# A nanobody against a polymer-forming cytoskeletal protein

The target is a polymer-forming cytoskeletal protein from Gammaproteobacteria: MSIMWSKNKGRADVQRFTGQTSLIASGAELVGDMNLKGAVQIDGTVRGALQAHEGLVRVSAGGRVDGEIRAPHVIIDGQVDGDIHAIERLELGAQARVKGNLHYGLIETAMGAQIEGRLCPMTEASPRPLELPASVETVD

The starting binder is a nanobody (VHH): QLQLVESGGGLVQAGGSMRLSCAASGTIRYNVVGWHRQAPGKQRELVAKIFVKKPTYDDSVKGRFTISRDNTKNTVYLQMNSLKVEDTAVYYCAAGDIFAGPFTYWGQGTQVTVSS

Predicted complex (target, then binder):
């Protein structure tokens, strides 16, 4: 049921301004691939590839992802068994447990994070420079 | 315990401009930060919010107001142009976790008065 209580003006106004957010609740298990544009928080378990093209993936302390994660921003406080591609920024909390290769633009780790795998900076080959439009507008 | 302090309010003539600042006591990189306002006798309303790099505006201020952030200073700004008398309100900065719903941390507010 997607019906929302709009009589709570505060909640309704916030949701109108909020981008897309998704939650995999504690105790839930998703098997399969996810492709999102917004943000997702994993409190439960995901078995498969998880991609947030223009957003954020957060794996909470109780969360687990068995599979690949791809997003501009990735925050890990729980468990990941698979490779991570954090295009802009990867943050690992003190309870983070990651088994796999970590590809990142920037990385920040708290004391206590455990990583089993390689750390692969993406900036070692400079990102392709922003290309200026060389010609006229798209004609579509 | 994130603390938010607004500054920059005051009296301005209609058609004028004003910039509000919201300084946070800690990182707000992955918080939604928003400006709310409350006019006399009215309910508080969200005016603009920003998450990471994406701003969102209420229709009443779109094109006139711009929200921006500086994560190195833990500060969010509201640039208000083409001000109208109906923009007169107390403006509040608020921040919250995008997955928790409503804004959790609030500033004390700063008065903006637009005179005709």
């Amino acid at each position: 049921m997607s019906i929302m209580w709009s009589k709570n003006k505060g909640r309704a106004d916030v949701q109108r301004f909020t981008g897309q957010t998704s939650l995999i609740a504690s105790g839930a298990e998703l098997v399969g691939d996810m492709n999102l544009k917004g943000a997702v928080q994993i409190d439960g378990t995901v078995r498969g590839a998880l991609q947030a093209h223009e957003g954020l993936v957060r794996v909470s302390a109780g969360g687990r992802v068995d599979g690949e994660i791809r997003a501009p921003h990735v925050i890990i406080d729980g468990q990941v068994d698979g490779d991570i591609h954090a295009i802009e920024r990867l943050e690992l909390g003190a309870q983070a447990r990651v088994k796999g290769n970590l590809h990142y633009g920037l990385i920040e780790t708290a004391m206590g994070a455990q990583i089993e795998g390689r750390l692969c900076p993406m900036t070692e080959a400079s990102p392709r420079p922003l290309e200026l439009p060389a010609s006229v507008e798209t004609v579509d | 315990q994130l603390q938010l302090v607004e500054s920059g309010g005051g009296l301005v003539q209609a058609g004028g401009s004003m910039r509000l600042s919201c300084a946070a006591s800690g990182t707000i990189r992955y918080n939604v930060v928003g400006w709310h306002r409350q006019a006399p006798g009215k309910q508080r309303e969200l005016v603009a919010k920003i998450f990471v790099k994406k701003p969102t505006y209420d229709d009443s201020v779109k094109g006139r107001f711009t929200i921006s952030r500086d994560n190195t200073k833990n500060t969010v700004y509201l640039q208000m142009n083409s001000l109208k008398v109906e923009d007169t309100a107390v403006y509040y900065c608020a921040a919250g976790d995008i997955f928790a719903g409503p804004f959790t941390y609030w500033g004390q507010g700063t008065q903006v008065t637009v005179s005709s």

The site combines target strands, which carry Thr21, Ala39, Leu56, Arg58, His73 and Arg89, with loops that include the stretch from Val14 to Thr18. The nanobody meets it with its binding loops, CDR1, CDR2 and CDR3, and with part of its framework. Residues are numbered sequentially along each chain, not by an antibody scheme.

Every structure and binding outcome described here is computed rather than measured. Each design makes one replacement in the current lead, the best design up to that point.

## The binding loops and the target's strands

Does predicted binding go down after Phe99Tyr in the binder's CDR3? Yes, it goes down sharply. In the starting design, Phe99 rests against target Thr21, Ala39, Val40, Gln41 and Arg58, whereas the tyrosine variant cannot be placed on the target with confidence. Tyrosine adds only a hydroxyl, which suggests that this spot lacks either the room or a hydrogen-bond partner for it.

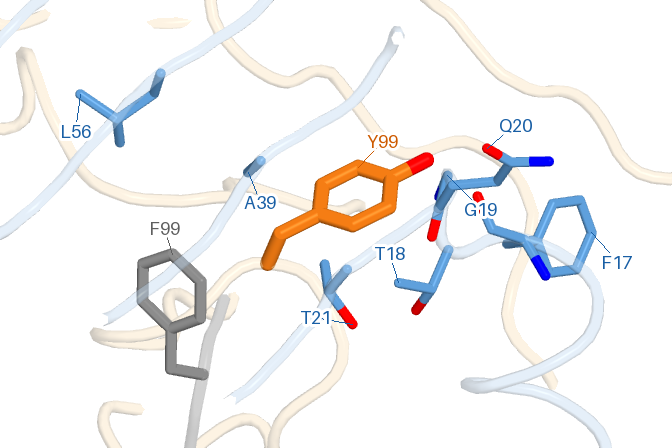
Phe99Tyr is overlaid on the earlier pose, with the old side chain in gray, the new one in orange and target residues, including Thr21, Ala39 and Leu56, in blue. Dashes in these pictures mark polar contacts in a single prediction; the text counts only contacts that most of the models share.

Would Phe51Ala in CDR2 help or hurt the interaction? It is predicted to hurt badly. Phe51 only grazes target Leu56, yet the alanine design has no reliable binding arrangement. So light a contact does not explain the loss, although the large ring may support the shape of the binder's own loop.

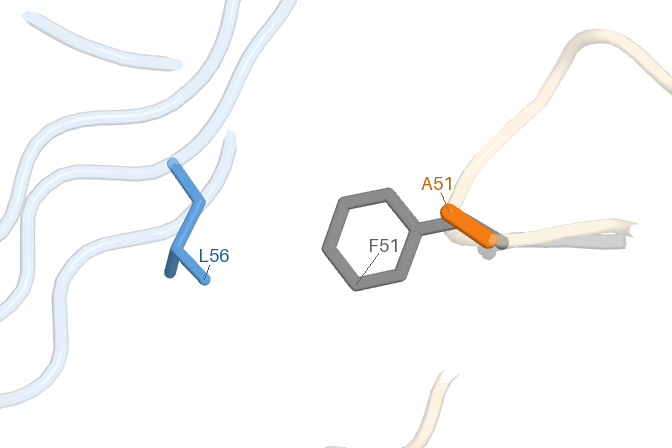
Phe51Ala is overlaid on the earlier pose beside target Leu56.

Is the design with Arg29Ile in CDR1 expected to bind worse than the current lead? Yes, much worse. Binder Arg29 lies against target Arg89, bringing like charges together. Isoleucine removes that apparent repulsion, but no dependable complex emerges. Arginines can stack through their flat charged ends, so this contact may be worth more than it costs.

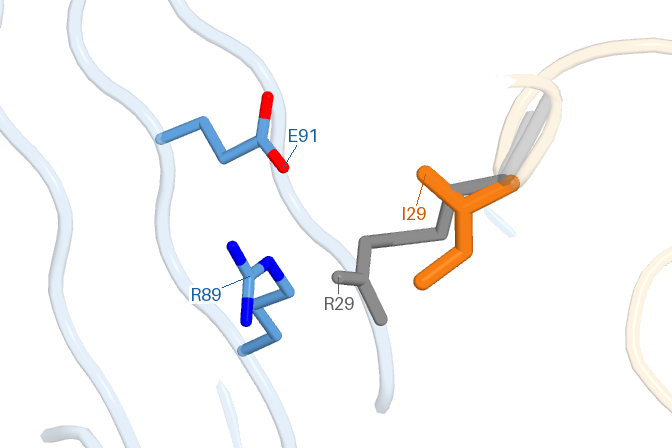
Arg29Ile is superimposed on the earlier pose near target Arg89 and Glu91.

What happens to predicted affinity when Asp97Glu is introduced into CDR3? It falls steeply. Asp97 forms a salt bridge with target Arg58, and with glutamate the binder's placement becomes uncertain. The charge is the same and the side chain is just one carbon longer, so the position of the charge probably matters.

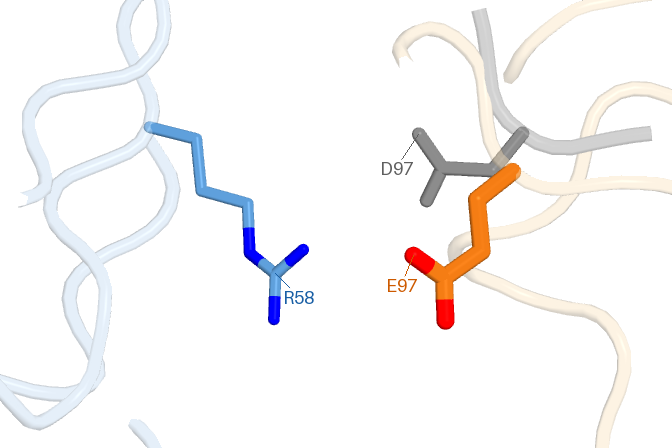
Asp97Glu is shown with target Arg58.

After Arg29Met, does modelled binding weaken? Yes, by a wide margin. Methionine is long, flexible and unbranched, making it closer in shape than isoleucine to the arginine that meets target Arg89. Even so, it yields no convincing complex, so branching alone is unlikely to explain the isoleucine result.

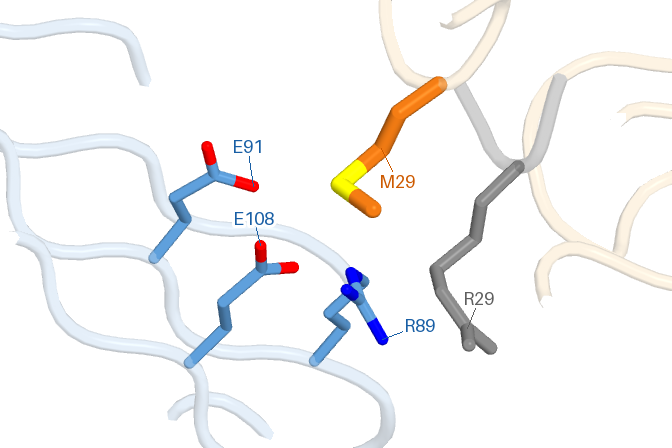
Arg29Met is shown near target Arg89, Glu91 and Glu108.

Would Phe99Gln help or hurt? It hurts predicted binding severely. A flexible polar amide replaces the ring that lies against target Thr21, Ala39 and their neighbors, and the binder no longer has a well-defined placement. Together with the tyrosine result, this points to a patch that prefers a flat, wholly nonpolar side chain.

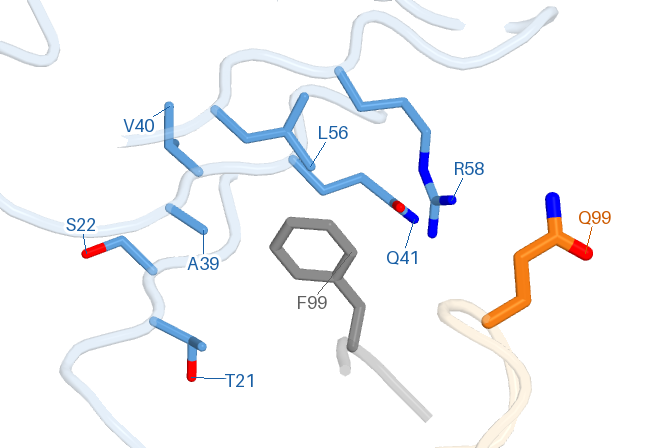
Phe99Gln is overlaid on the earlier pose among target residues including Thr21, Ala39, Val40, Gln41 and Arg58.

Is the design with Ile98Met in CDR3 a weaker binder than the current lead? Yes, it is predicted to be far weaker. Ile98 just brushes target Thr21 and Ala39, and the methionine design cannot be positioned reliably. Those slight contacts leave the result unexplained. Perhaps the stiffer, branched isoleucine helps hold its binder neighbors Asp97 and Phe99 in place.

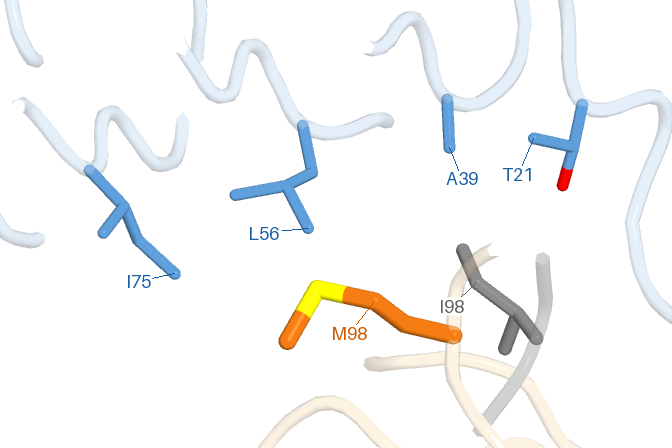
Ile98Met is shown with target Thr21, Ala39, Leu56 and Ile75.

What does Arg29Leu do to computed affinity? Affinity drops a long way. Where arginine lies along target Arg89, leucine gives no trustworthy arrangement to inspect. Three differently shaped nonpolar side chains now fare alike, suggesting that arginine's reach or charged end matters here, even beside another positive charge.

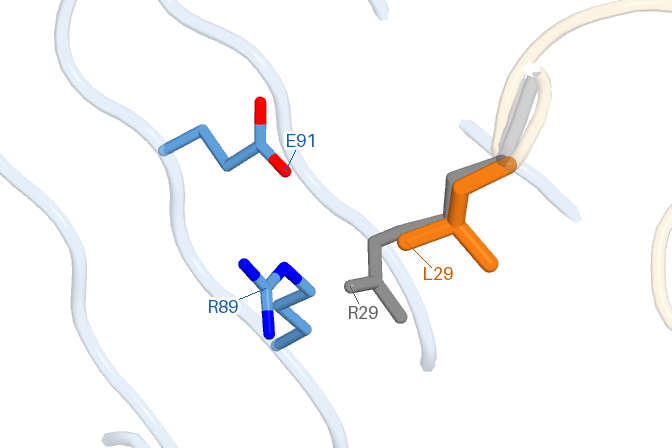
Arg29Leu is superimposed on the earlier pose near target Arg89 and Glu91.

## CDR2 and the surface around target Phe17 and His73

Does predicted binding go down after Asp58Lys in the binder? Yes, it goes down, and the starting design remains the current lead. Binder Asp58 has no lasting contact with the target, but the lysine design has an uncertain placement. No lost contact accounts for this, though reversing the charge might disturb the nanobody's own interactions.

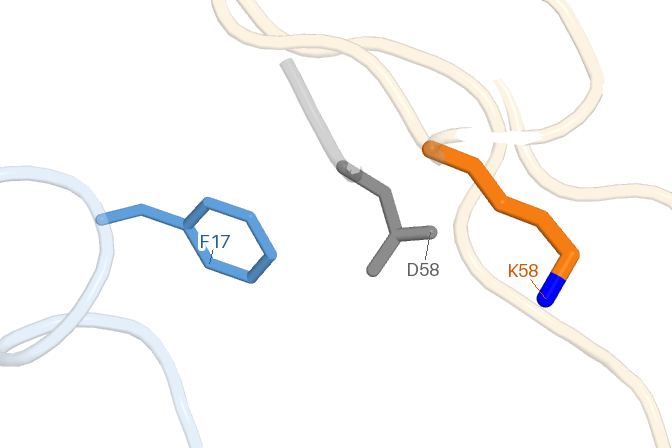
The binder's Asp58Lys is shown with target Phe17.

Would Val52Thr help or hurt the modelled interaction? It hurts a great deal. Val52 sits against target His73, while the threonine design finds no clear way to sit on the target. The two side chains are almost the same shape, with a hydroxyl in place of a methyl, so this contact seems to call for a nonpolar surface.

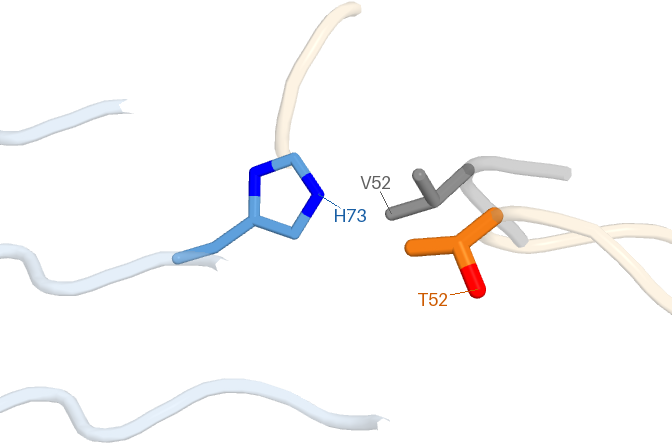
Val52Thr is overlaid on the earlier pose beside target His73.

Is the Thr56Trp design worse at binding than the current lead? No, it is predicted to be better, and it becomes the current lead. Thr56 touches target Phe17, whereas the tryptophan keeps no consistent target contact and the binder shifts its position. The direct contacts do not explain the gain. The bulky ring may act indirectly, by favoring a different seating of the nanobody.

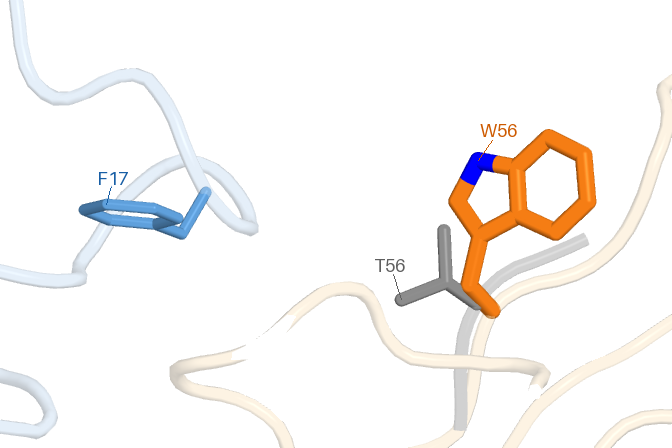
The binder's Thr56Trp is shown with target Phe17.

What happens to predicted affinity when Val52Leu is added? It rises, and the replacement is carried forward with Thr56Trp. Valine meets only target His73, while leucine keeps that contact and also reaches target Gly55. Nearby, binder Lys54 gains a salt bridge with target Glu54. Unlike threonine, leucine keeps the position nonpolar, and its extra length plausibly lets the loop settle more snugly.

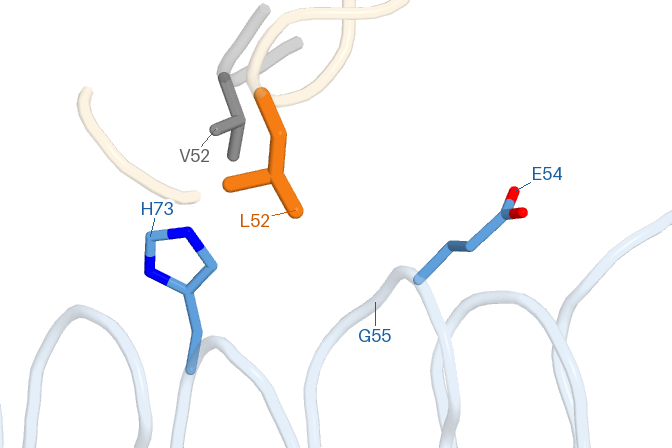
Val52Leu is shown with target Glu54, Gly55 and His73.

## CDR3 and CDR1, from the target's Gln15 loop to its strands

After Pro102Arg in CDR3, does computed binding go down? No, it goes up, and this design becomes the current lead. Proline has no persistent target contact, but arginine lies along target Gln15 and Arg16 and forms a hydrogen bond to Gln15.

The binder also shifts. Its Gly101 gains a backbone-to-backbone hydrogen bond with target Phe17, and its His36 and Lys49 bond to the backbone of target Val14 and Thr18, respectively, while Lys49 stops packing against Phe17. Proline restricts the backbone, so the benefit may come from freeing CDR3 to lie along the target loop as well as from the new side chain.

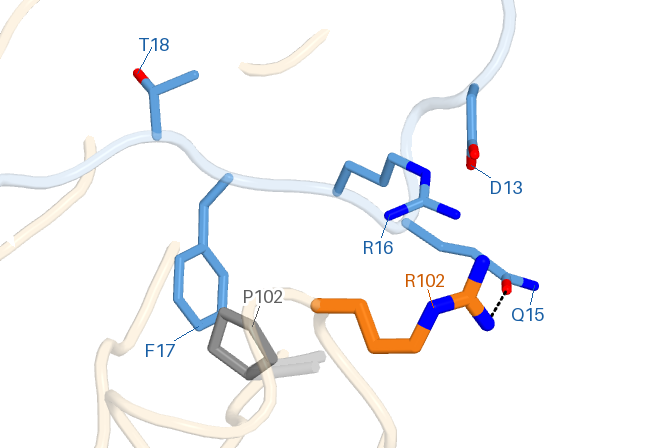
Pro102Arg is shown with target Asp13, Gln15, Arg16, Phe17 and Thr18.

Would Arg102Tyr help or hurt? Neither, really: predicted binding is about the same, and the current lead keeps arginine. Tyrosine loses the hydrogen bond to target Gln15 but still rests against Gln15 and Arg16. That bond and the positive charge therefore appear dispensable when the packing is preserved.

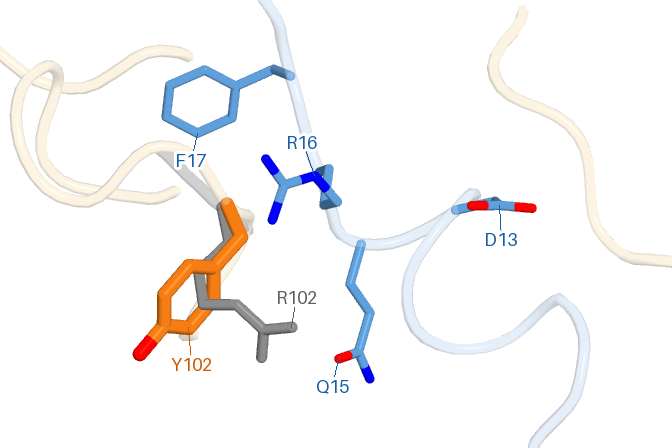
Arg102Tyr is shown with target Asp13, Gln15, Arg16 and Phe17.

Is the design with Tyr30Ile in CDR1 predicted to bind worse than the current lead? Yes, far worse. Tyr30 covers target Leu56, His73 and Ile75 and forms a hydrogen bond to His73, whereas isoleucine holds no stable contact. As the binder moves, its Arg29 leaves target Arg89 for a salt bridge with target Asp77, and its Asn31 meets target Leu56. The more attractive charge pairing apparently cannot make up for losing the tyrosine, although this design does not separate the value of the ring from that of its hydroxyl.

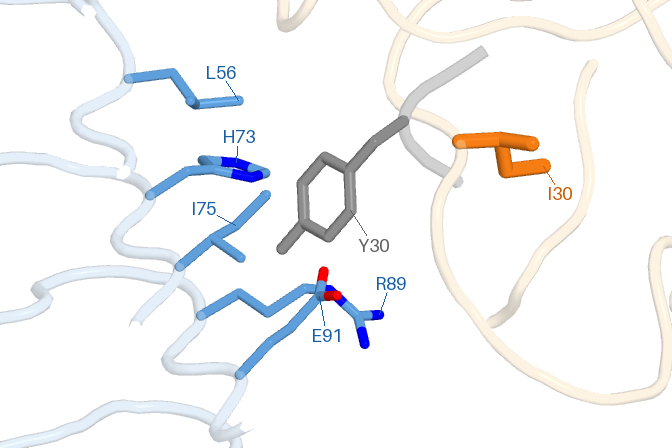
Tyr30Ile is shown with target Leu56, His73, Ile75, Arg89 and Glu91.

What happens to expected affinity with Arg102Met? It holds roughly steady, and the current lead is unchanged. Like tyrosine, methionine lies against target Gln15 and Arg16 without arginine's hydrogen bond. Charged, aromatic and nonpolar side chains all serve here, probably because each supplies packing surface without proline's backbone constraint.

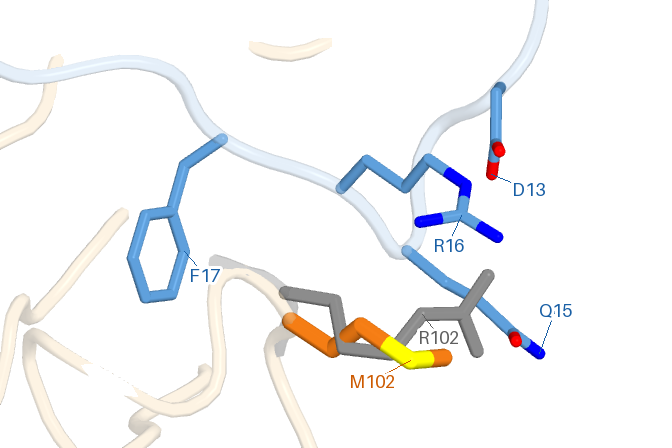
Arg102Met is shown beside target Asp13, Gln15, Arg16 and Phe17.

Does predicted binding fall after Asp97Gly? Yes, it falls heavily. Glycine removes the side chain that pairs with target Arg58, and the complex can no longer be modelled with confidence. Added loop flexibility may contribute, but since glutamate also fares badly, the simplest reading is that the site needs a negative charge at aspartate's reach.

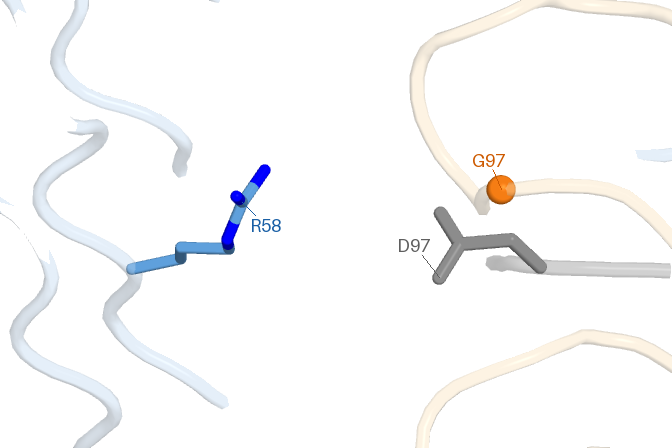
Asp97Gly is shown with target Arg58.

## The whole interface

The best design overall carries Val52Leu, Thr56Trp and Pro102Arg: QLQLVESGGGLVQAGGSMRLSCAASGTIRYNVVGWHRQAPGKQRELVAKIFLKKPWYDDSVKGRFTISRDNTKNTVYLQMNSLKVEDTAVYYCAAGDIFAGRFTYWGQGTQVTVSS

It is predicted to bind far better than the starting design, and its interface is modelled with moderate confidence.

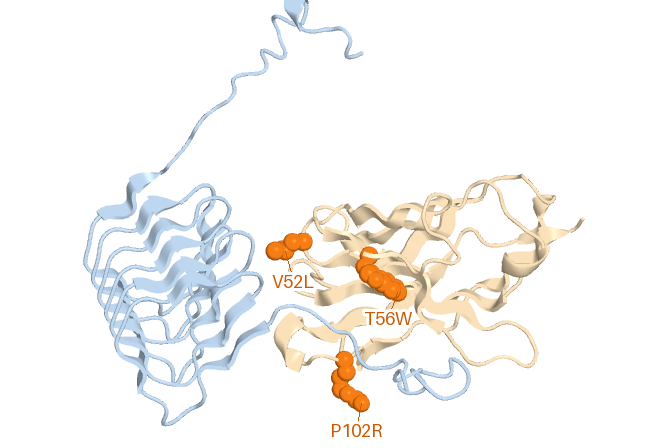
The final complex is shown with the target in pale blue, the binder in pale orange and the side chains that differ from the start as orange spheres.

Against the target's strands, the predictions favor a closely matched set of binder residues: phenylalanine at 99 on the patch around target Thr21 and Ala39, aspartate at 97 opposite target Arg58, and tyrosine at 30 over target Leu56, His73 and Ile75. At binder position 52, they favor a nonpolar side chain against target His73, with leucine ahead of valine.

Along the target's loop, the predictions allow more choice. Arginine, tyrosine and methionine do about equally well at binder position 102, and in the best design the flanking Gly101 and Phe103 pair their backbones with target Phe17 and Gln15. Tryptophan is preferred to threonine at binder position 56, for reasons that remain unclear.

The predictions disfavor adding polarity at binder positions 52 or 99, lengthening or removing the Asp97 side chain, and trading Tyr30 for isoleucine. They also argue against making binder Arg29 nonpolar merely because it faces a like charge. Finally, they favor keeping binder Phe51, Asp58 and Ile98, whose replacements are costly even though these residues make little or no target contact in the starting design.